The target is a TFIIEalpha/SarR/Rpc3 HTH domain-containing protein from Bacillota.

Target sequence: MLQITLPEYFVQVNNRLPEEAGRVLNALTEHGGMNKEELSLTSKVKRAVLDHVIMQLYALGLINVNTEGKSKICSLTGLGMDFLTIEANNDIEGLG

Starting nanobody sequence, numbered sequentially rather than by an antibody scheme: QVQLQESGGGLVQPGGSLRLSCAASGFHIVAVSMSWVRQAPGEGREWVSRRNSFKGRRYYADSVKGRFTIARDNVKNTLYLLMDSLKSDDTAVYYCARSDLPDDDLEGFDYWGQGTQVTVSS

Backbone model:
Amino acid sequence: MLQITLPEYFVQVNNRLPEEAGRVLNALTEHGGMNKEELSLTSKVKRAVLDHVIMQLYALGLINVNTEGKSKICSLTGLGMDFLTIEANNDIEGLG
Amino acid sequence: QVQLQESGGGLVQPGGSLRLSCAASGFHIVAVSMSWVRQAPGEGREWVSRRNSFKGRRYYADSVKGRFTIARDNVKNTLYLLMDSLKSDDTAVYYCARSDLPDDDLEGFDYWGQGTQVTVSS
């Protein structure tokens, strides 16, 4: 049976994520949880594209989307923070 | 607060090597486009190199291609510029800069460090 570790999986995620996902993740890092309108403005990702990126990040477990009143609040998960800092995604060639 | 702090500059002889570092805080450098930009005395700023987000490519100005290497360490949240075969023309203040969009146009750079001086002289 093929088994894959979480770091190996995150390298695959790193290879597939669009640059807009990076802007969303950094916006949540810099400002904490926010609704989709705020996130669209802060990340400079247009709303239609943002909705797709949010679905991707949520499905990967990198963000939460929680309903607070009439708003949906996006925030980083612990897994999302780990993904952004994992050693497996470093530029090994550039350091050596 | 987004902050960028460069270090590693100094005086070096032609043909020598230096490694510049840019420590980032308040954001994750893996998730944005990061650049090195330099400014020689009395001249404008010149883009040097870019490392795009995630598994994106590395780009170099023609003047440094084959001599300089950009690298990113996501654990230390630090960007590097490894400079080999240094020439007097490389003398400049070197800045680390962040751009939300992958771009070589300096007007698109949102955050800048304070710079580190590199001097190449015999």
């Amino acid at each position: 049976m093929l088994q894959i570790t979480l770091p190996e999986y995150f390298v695959q995620v790193n290879n597939r994520l669009p640059e807009e996902a990076g802007r969303v993740l950094n916006a949540l890092t810099e400002h904490g949880g926010m609704n989709k309108e705020e996130l669209s403005l802060t990340s400079k990702v247009k709303r239609a594209v943002l909705d797709h990126v949010i679905m991707q990040l949520y499905a990967l477990g990198l963000i939460n989307v929680n309903t607070e009143g009439k708003s949906k609040i996006c925030s980083l998960t612990g897994l999302g923070m780990d993904f952004l800092t994992i050693e497996a995604n470093n530029d090994i060639e550039g350091l050596g | 607060q987004v902050q960028l702090q460069e270090s590693g500059g100094g005086l070096v002889q032609p043909g020598g090597s230096l490694r510049l570092s840019c420590a980032a805080s308040g954001f994750h450098i893996v998730a944005v486009s990061m650049s090195w930009v330099r400014q020689a005395p009395g001249e404008g700023r010149e883009w040097v190199s870019r490392r795009n987000s995630f598994k994106g490519r590395r780009y170099y100005a023609d003047s440094v291609k084959g001599r300089f290497t950009i690298a990113r360490d996501n654990v230390k949240n630090t960007l590097y510029l490894l400079m080999d075969s240094l020439k007097s023309d490389d003398t400049a203040v070197y800045y680390c800069a962040r751009s939300d969009l992958p771009d070589d146009d300096l007007e698109g750079f949102d955050y800048w460090g304070q710079g580190t001086q590199v001097t190449v002289s015999s």

Every structure and binding outcome described here is a computational prediction, not a measurement.

The first variant carries p.Asp100Leu in the binder's CDR3, and predicted binding is greatly improved. Asp100 forms a salt bridge with target Lys44, whereas leucine rests against the same lysine, presumably along its hydrocarbon stem. Binder Asp110 also loses its salt bridge to Lys44, and binder Phe27 and His28 lose contacts with target Glu30 and Asn26, respectively, while binder Leu82 meets target Leu95. Nonpolar contact therefore seems worth more here than charge pairing, perhaps because exposed salt bridges compete with water. This variant becomes the parent sequence, on which further swaps are made.

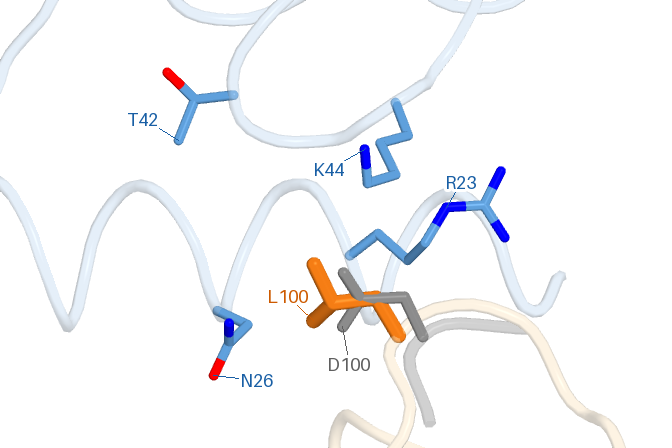
The p.Asp100Leu swap, with the old side chain in gray, the new one in orange, and target Arg23, Asn26, Thr42 and Lys44 in blue. These views use one predicted model apiece and draw its polar contacts as dashes; the text counts only contacts that most of the models share.

With p.Arg51Ile/p.Pro102Asp, predicted binding is sharply reduced. In CDR2, Arg51 lies against target Asp91 and forms a salt bridge with it, but isoleucine hardly reaches that residue. In CDR3, the proline resting on target Glu19 gives way to an aspartate, bringing like charges together. Framework contacts shift too: Asp73 lets go of target Asn90, and Arg72 trades a backbone hydrogen bond to Asp91 for a salt bridge. Either swap could be costly, and this variant cannot separate them. Neither is kept.

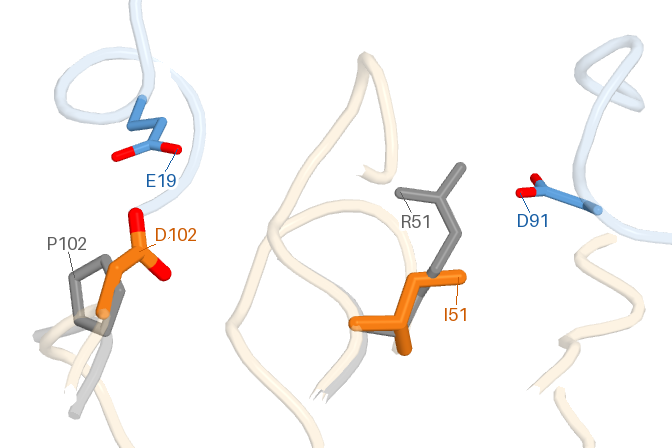
The p.Arg51Ile/p.Pro102Asp swaps with target Glu19 and Asp91.

The single swap p.Pro102Leu reduces predicted binding. Leucine touches target Glu19 as proline does, but its neighbour Leu101 loses contact with target Arg23, which gains a hydrogen bond to the backbone of binder Leu100. Since proline restricts the backbone, replacing it may let CDR3 settle less favorably even without an added charge.

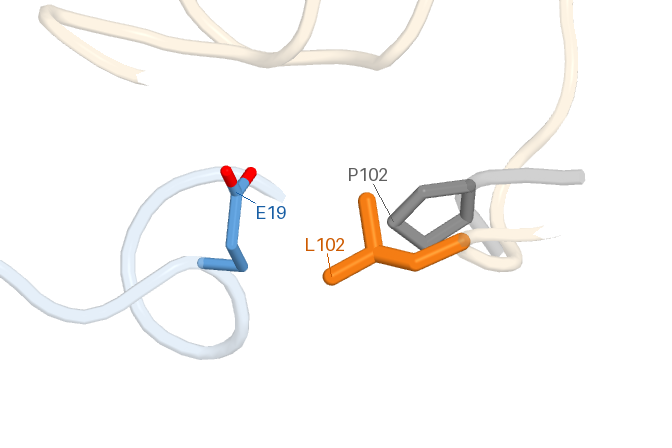
The p.Pro102Leu swap beside target Glu19.

Next, p.Phe54Leu/p.Leu101Ile alters CDR2 and CDR3 together, and predicted binding is improved. Phe54 covers target Asn14, Leu17, Ala21, Gly22 and Phe83; the smaller leucine retains the nonpolar patch of Leu17, Gly22 and Phe83. Ile101 preserves the contact with target Arg23 and also reaches Lys44. Binder Ala31 now meets target Asn26, while binder Pro102 and Leu82 part from target Glu19 and Leu95. The loops may fit the surface more closely, although neither swap can be credited alone. Both enter the parent sequence.

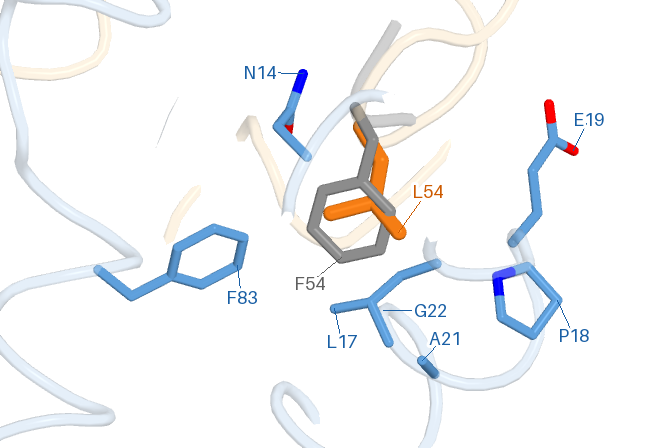
The p.Phe54Leu swap among target residues including Asn14, Leu17, Ala21, Gly22 and Phe83.

For p.Leu100Gln, predicted binding is reduced. Where leucine lies against target Lys44, glutamine only grazes it and the nearby Arg23, Asn26, Thr42 and Ser43. Both an acid and a neutral amide now compare poorly with leucine, which supports the inference that this CDR3 position needs a hydrophobic surface. Leu100 stays.

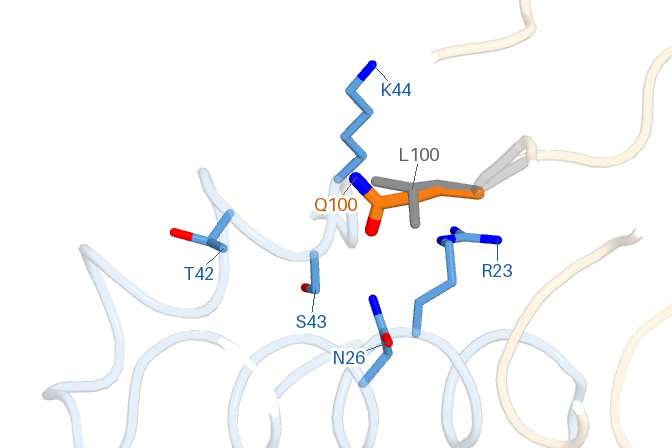
The p.Leu100Gln swap with target Arg23, Asn26, Thr42, Ser43 and Lys44.

The CDR2 swap p.Arg51Gly leaves predicted binding greatly reduced. Glycine removes the side chain that pairs with target Asp91, and the nanobody can no longer be placed reliably on the target. There are thus no new contacts to interpret, but this swap isolates position 51 and suggests that the arginine helps anchor the target's acidic loop.

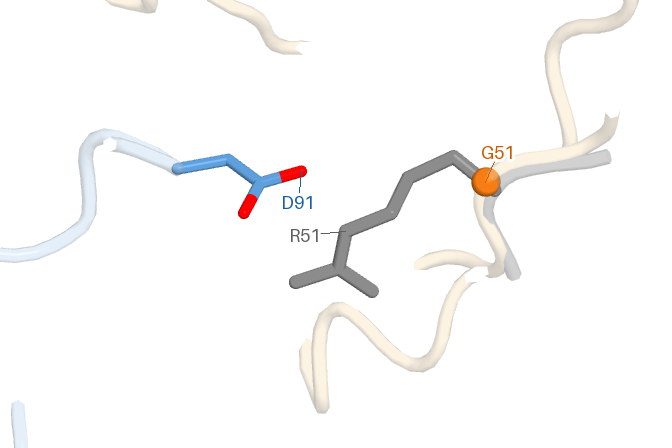
The p.Arg51Gly swap next to target Asp91.

In the variant p.Phe27Ser/p.Arg51Tyr, predicted binding is strongly reduced. In the parent sequence, Phe27 of CDR1 leans on target Glu30 and Arg51 pairs with target Asp91; the variant yields no dependable model of the complex. Tyrosine offers bulk and a hydroxyl but no positive charge, so the result fits a need for charge at position 51, though the loss of the Phe27 ring may also contribute.

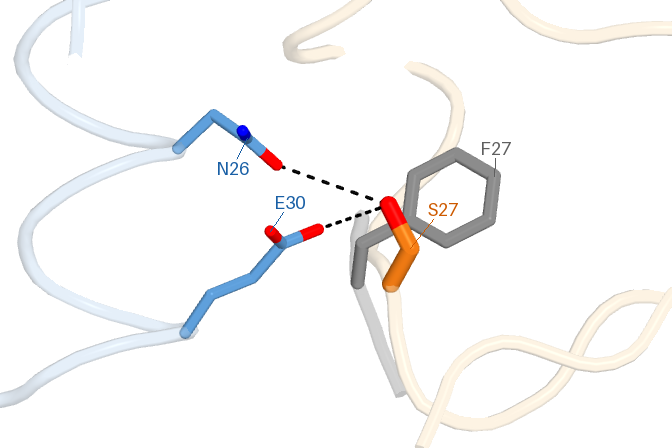
The p.Phe27Ser swap with target Asn26 and Glu30.

Introducing p.Ser53Lys into CDR2 greatly reduces predicted binding. Ser53 only brushes target Glu19, and a lysine might be expected to pair with that acid, yet the binder's placement becomes uncertain. A plausible reason is that a long side chain has too little room against the target helix that bears Glu19.

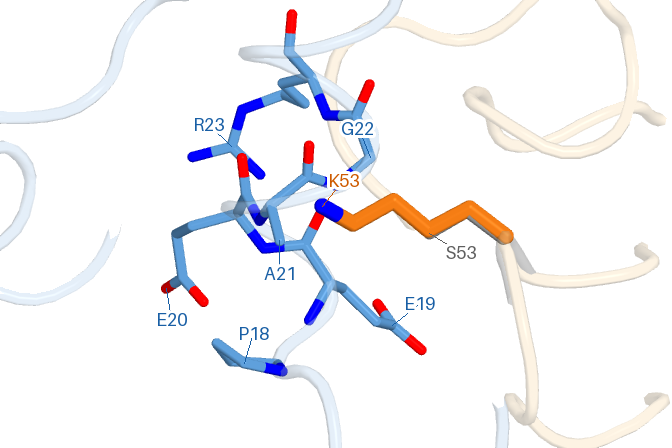
The p.Ser53Lys variant laid onto the parent's pose, with target residues Pro18 through Arg23.

With p.Phe27Arg in CDR1, predicted binding is much reduced. Arginine lies against target Glu30 as phenylalanine does, but forms no salt bridge with it, and binder His28 gains a contact with target Met81. These small changes do not explain so large a loss. The ring may help shape CDR1 itself.

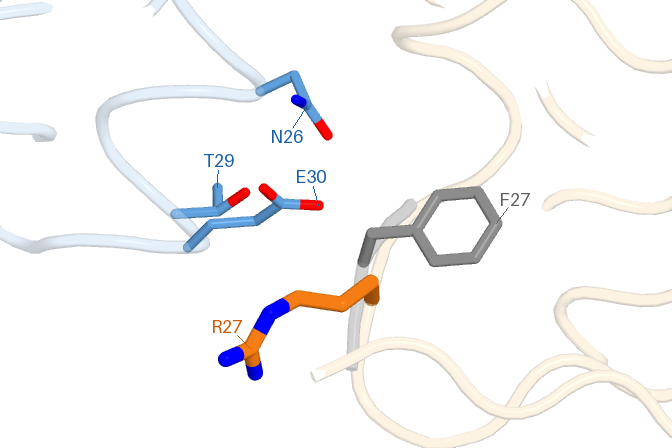
The p.Phe27Arg swap near target Asn26, Thr29 and Glu30.

At the same position, p.Phe27Leu reduces predicted binding. The contact between binder His28 and target Met81 appears again, but leucine only skims target Asn26 and Glu30, without the ring's closer contact with Glu30. The penalty is smaller than for arginine, suggesting that a hydrophobic side chain supplies part of what phenylalanine offers. The parent sequence retains Phe27.

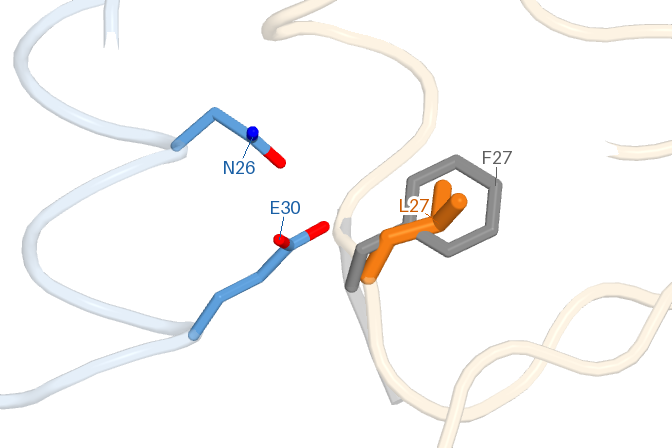
The p.Phe27Leu swap alongside target Asn26 and Glu30.

Further along CDR1, p.Val30Leu improves predicted binding. Valine contacts target Leu84, whereas leucine, longer by a carbon, spans both Phe83 and Leu84. Framework Asn74 also gains a hydrogen bond to target Asn90. The benefit probably comes from fuller coverage of this hydrophobic stretch of helix, where binder Leu54 already touches Phe83. Leu30 is carried into the parent sequence.

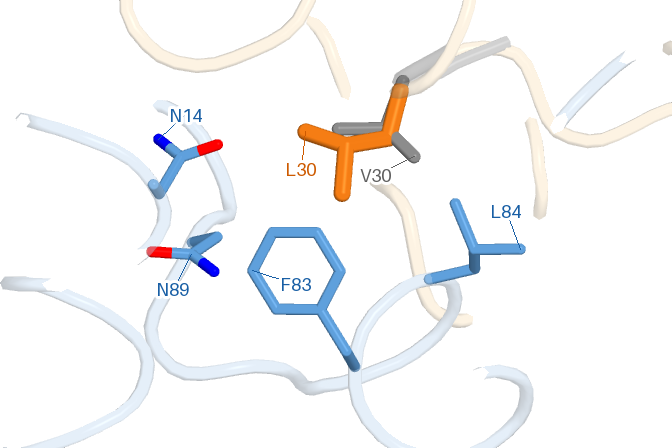
The p.Val30Leu swap with target Asn14, Phe83, Leu84 and Asn89.

When p.Ser53Arg is made on this parent sequence, predicted binding is greatly reduced. As with lysine, replacing the serine at the edge of target Glu19 leaves no trustworthy arrangement of the two proteins. Crowding is again a reasonable inference, although both replacements are long and positive, so size and charge cannot be told apart.

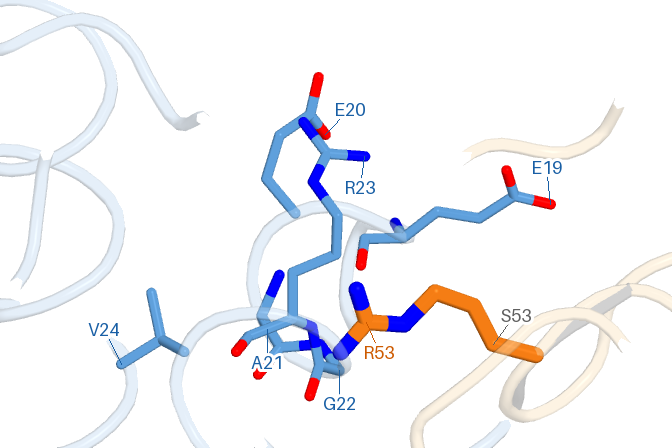
The p.Ser53Arg variant laid onto the parent's pose, with target residues Glu19 through Val24.

The variant p.Phe27Gln shows reduced predicted binding. In the current parent sequence, Phe27 makes only glancing contact with target Asn26, Thr29 and Glu30, and glutamine does the same, while binder Val2 comes to rest on Glu30. The contacts do not account for the loss. That every replacement tried here fares worse is consistent with the ring supporting the loop's conformation.

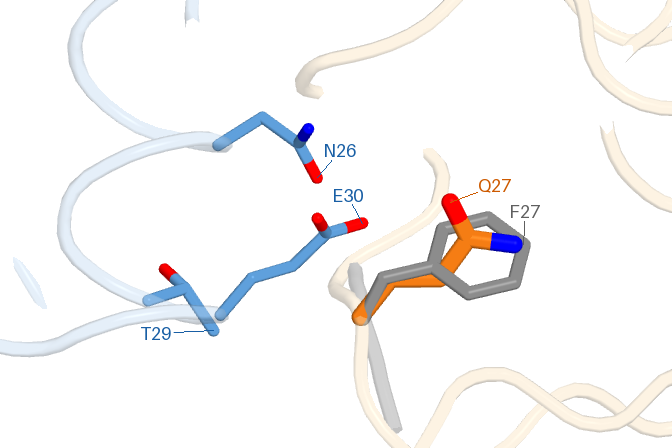
The p.Phe27Gln swap beside target Asn26, Thr29 and Glu30.

After the neighbouring swap p.Gly26Ala, predicted binding is essentially unchanged. Glycine scarcely meets target Glu30, and alanine is similarly marginal to Thr29 and Glu30. This edge of CDR1 appears to accept a methyl group without profiting from it, and the parent sequence keeps glycine.

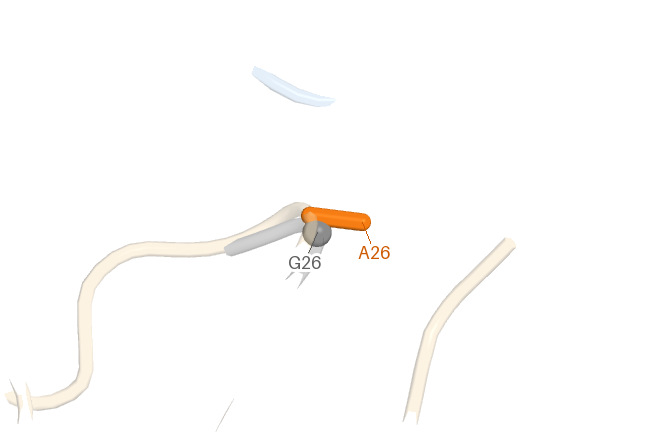
The p.Gly26Ala swap, with no target residue close enough to be drawn.

Combining CDR1 and CDR3 swaps in p.Leu30Ala/p.Arg98Leu sharply reduces predicted binding. Alanine lacks most of the side chain that covers target Phe83 and Leu84, and leucine cannot reproduce the salt bridge from Arg98 to target Glu30. No reliable complex is predicted. Both interactions may matter, but their shares of the loss are unknown, and neither swap is retained.

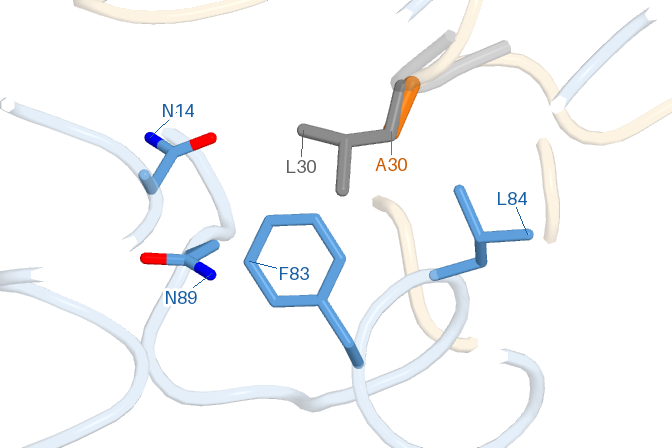
The p.Leu30Ala swap, with the variant laid onto the parent's pose near target Asn14, Phe83, Leu84 and Asn89.

For p.Leu30Tyr, predicted binding is greatly reduced. Tyrosine keeps leucine's contacts with target Phe83 and Leu84 and adds hydrogen bonds to target Asn14 and Asn89, while binder Lys55 also comes against Asn14. However, binder Leu54 loses its hold on target Leu17 and Phe83. The larger ring seems to displace CDR2 from the shared hydrophobic patch, so a residue can gain contacts at the expense of the interface as a whole.

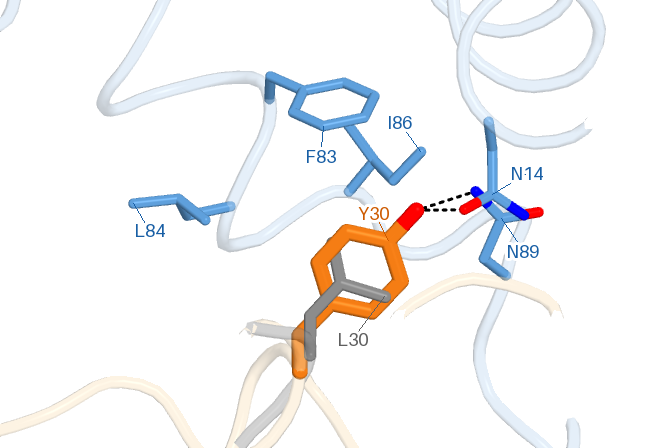
The p.Leu30Tyr swap among target Asn14, Phe83, Leu84, Ile86 and Asn89.

The best design overall carries p.Val30Leu/p.Phe54Leu/p.Asp100Leu/p.Leu101Ile. Its predicted binding is greatly improved over the start, and its interface is modelled with confidence.

Final nanobody sequence: QVQLQESGGGLVQPGGSLRLSCAASGFHILAVSMSWVRQAPGEGREWVSRRNSLKGRRYYADSVKGRFTIARDNVKNTLYLLMDSLKSDDTAVYYCARSLIPDDDLEGFDYWGQGTQVTVSS

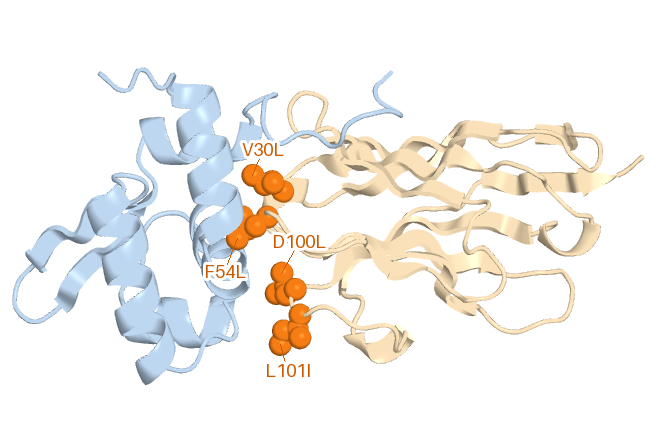
The whole final complex, with the target in pale blue, the binder in pale orange, and side chains that differ from the start as orange spheres.

Against this target, the predictions favor medium-sized aliphatic side chains in two places. Binder Leu30 and Leu54 share the target patch formed by Leu17, Gly22, Phe83 and Leu84, while binder Leu100 and Ile101 lie against target Lys44, with Ile101 also touching Arg23. Single swaps support leucine at positions 30 and 100, whereas Leu54 and Ile101 are supported only as a pair.

At the target's Asp91, the predictions favor keeping binder Arg51, which forms a salt bridge there alongside Arg58. Binder Arg98 pairs similarly with target Glu30, though its contribution is not isolated. Framework Arg72, Asp73 and Asn74, which are never varied, hydrogen-bond to the target loop from Asn89 to Asp91. The binder's Phe27, Ser53 and Pro102 are also preferred to every replacement tried, despite making little direct contact in the final model. The changes to avoid in the binder, by these predictions, are an acidic or polar residue at position 100, loss of the arginine at 51, a long basic side chain at 53, and a ring as bulky as tyrosine at 30.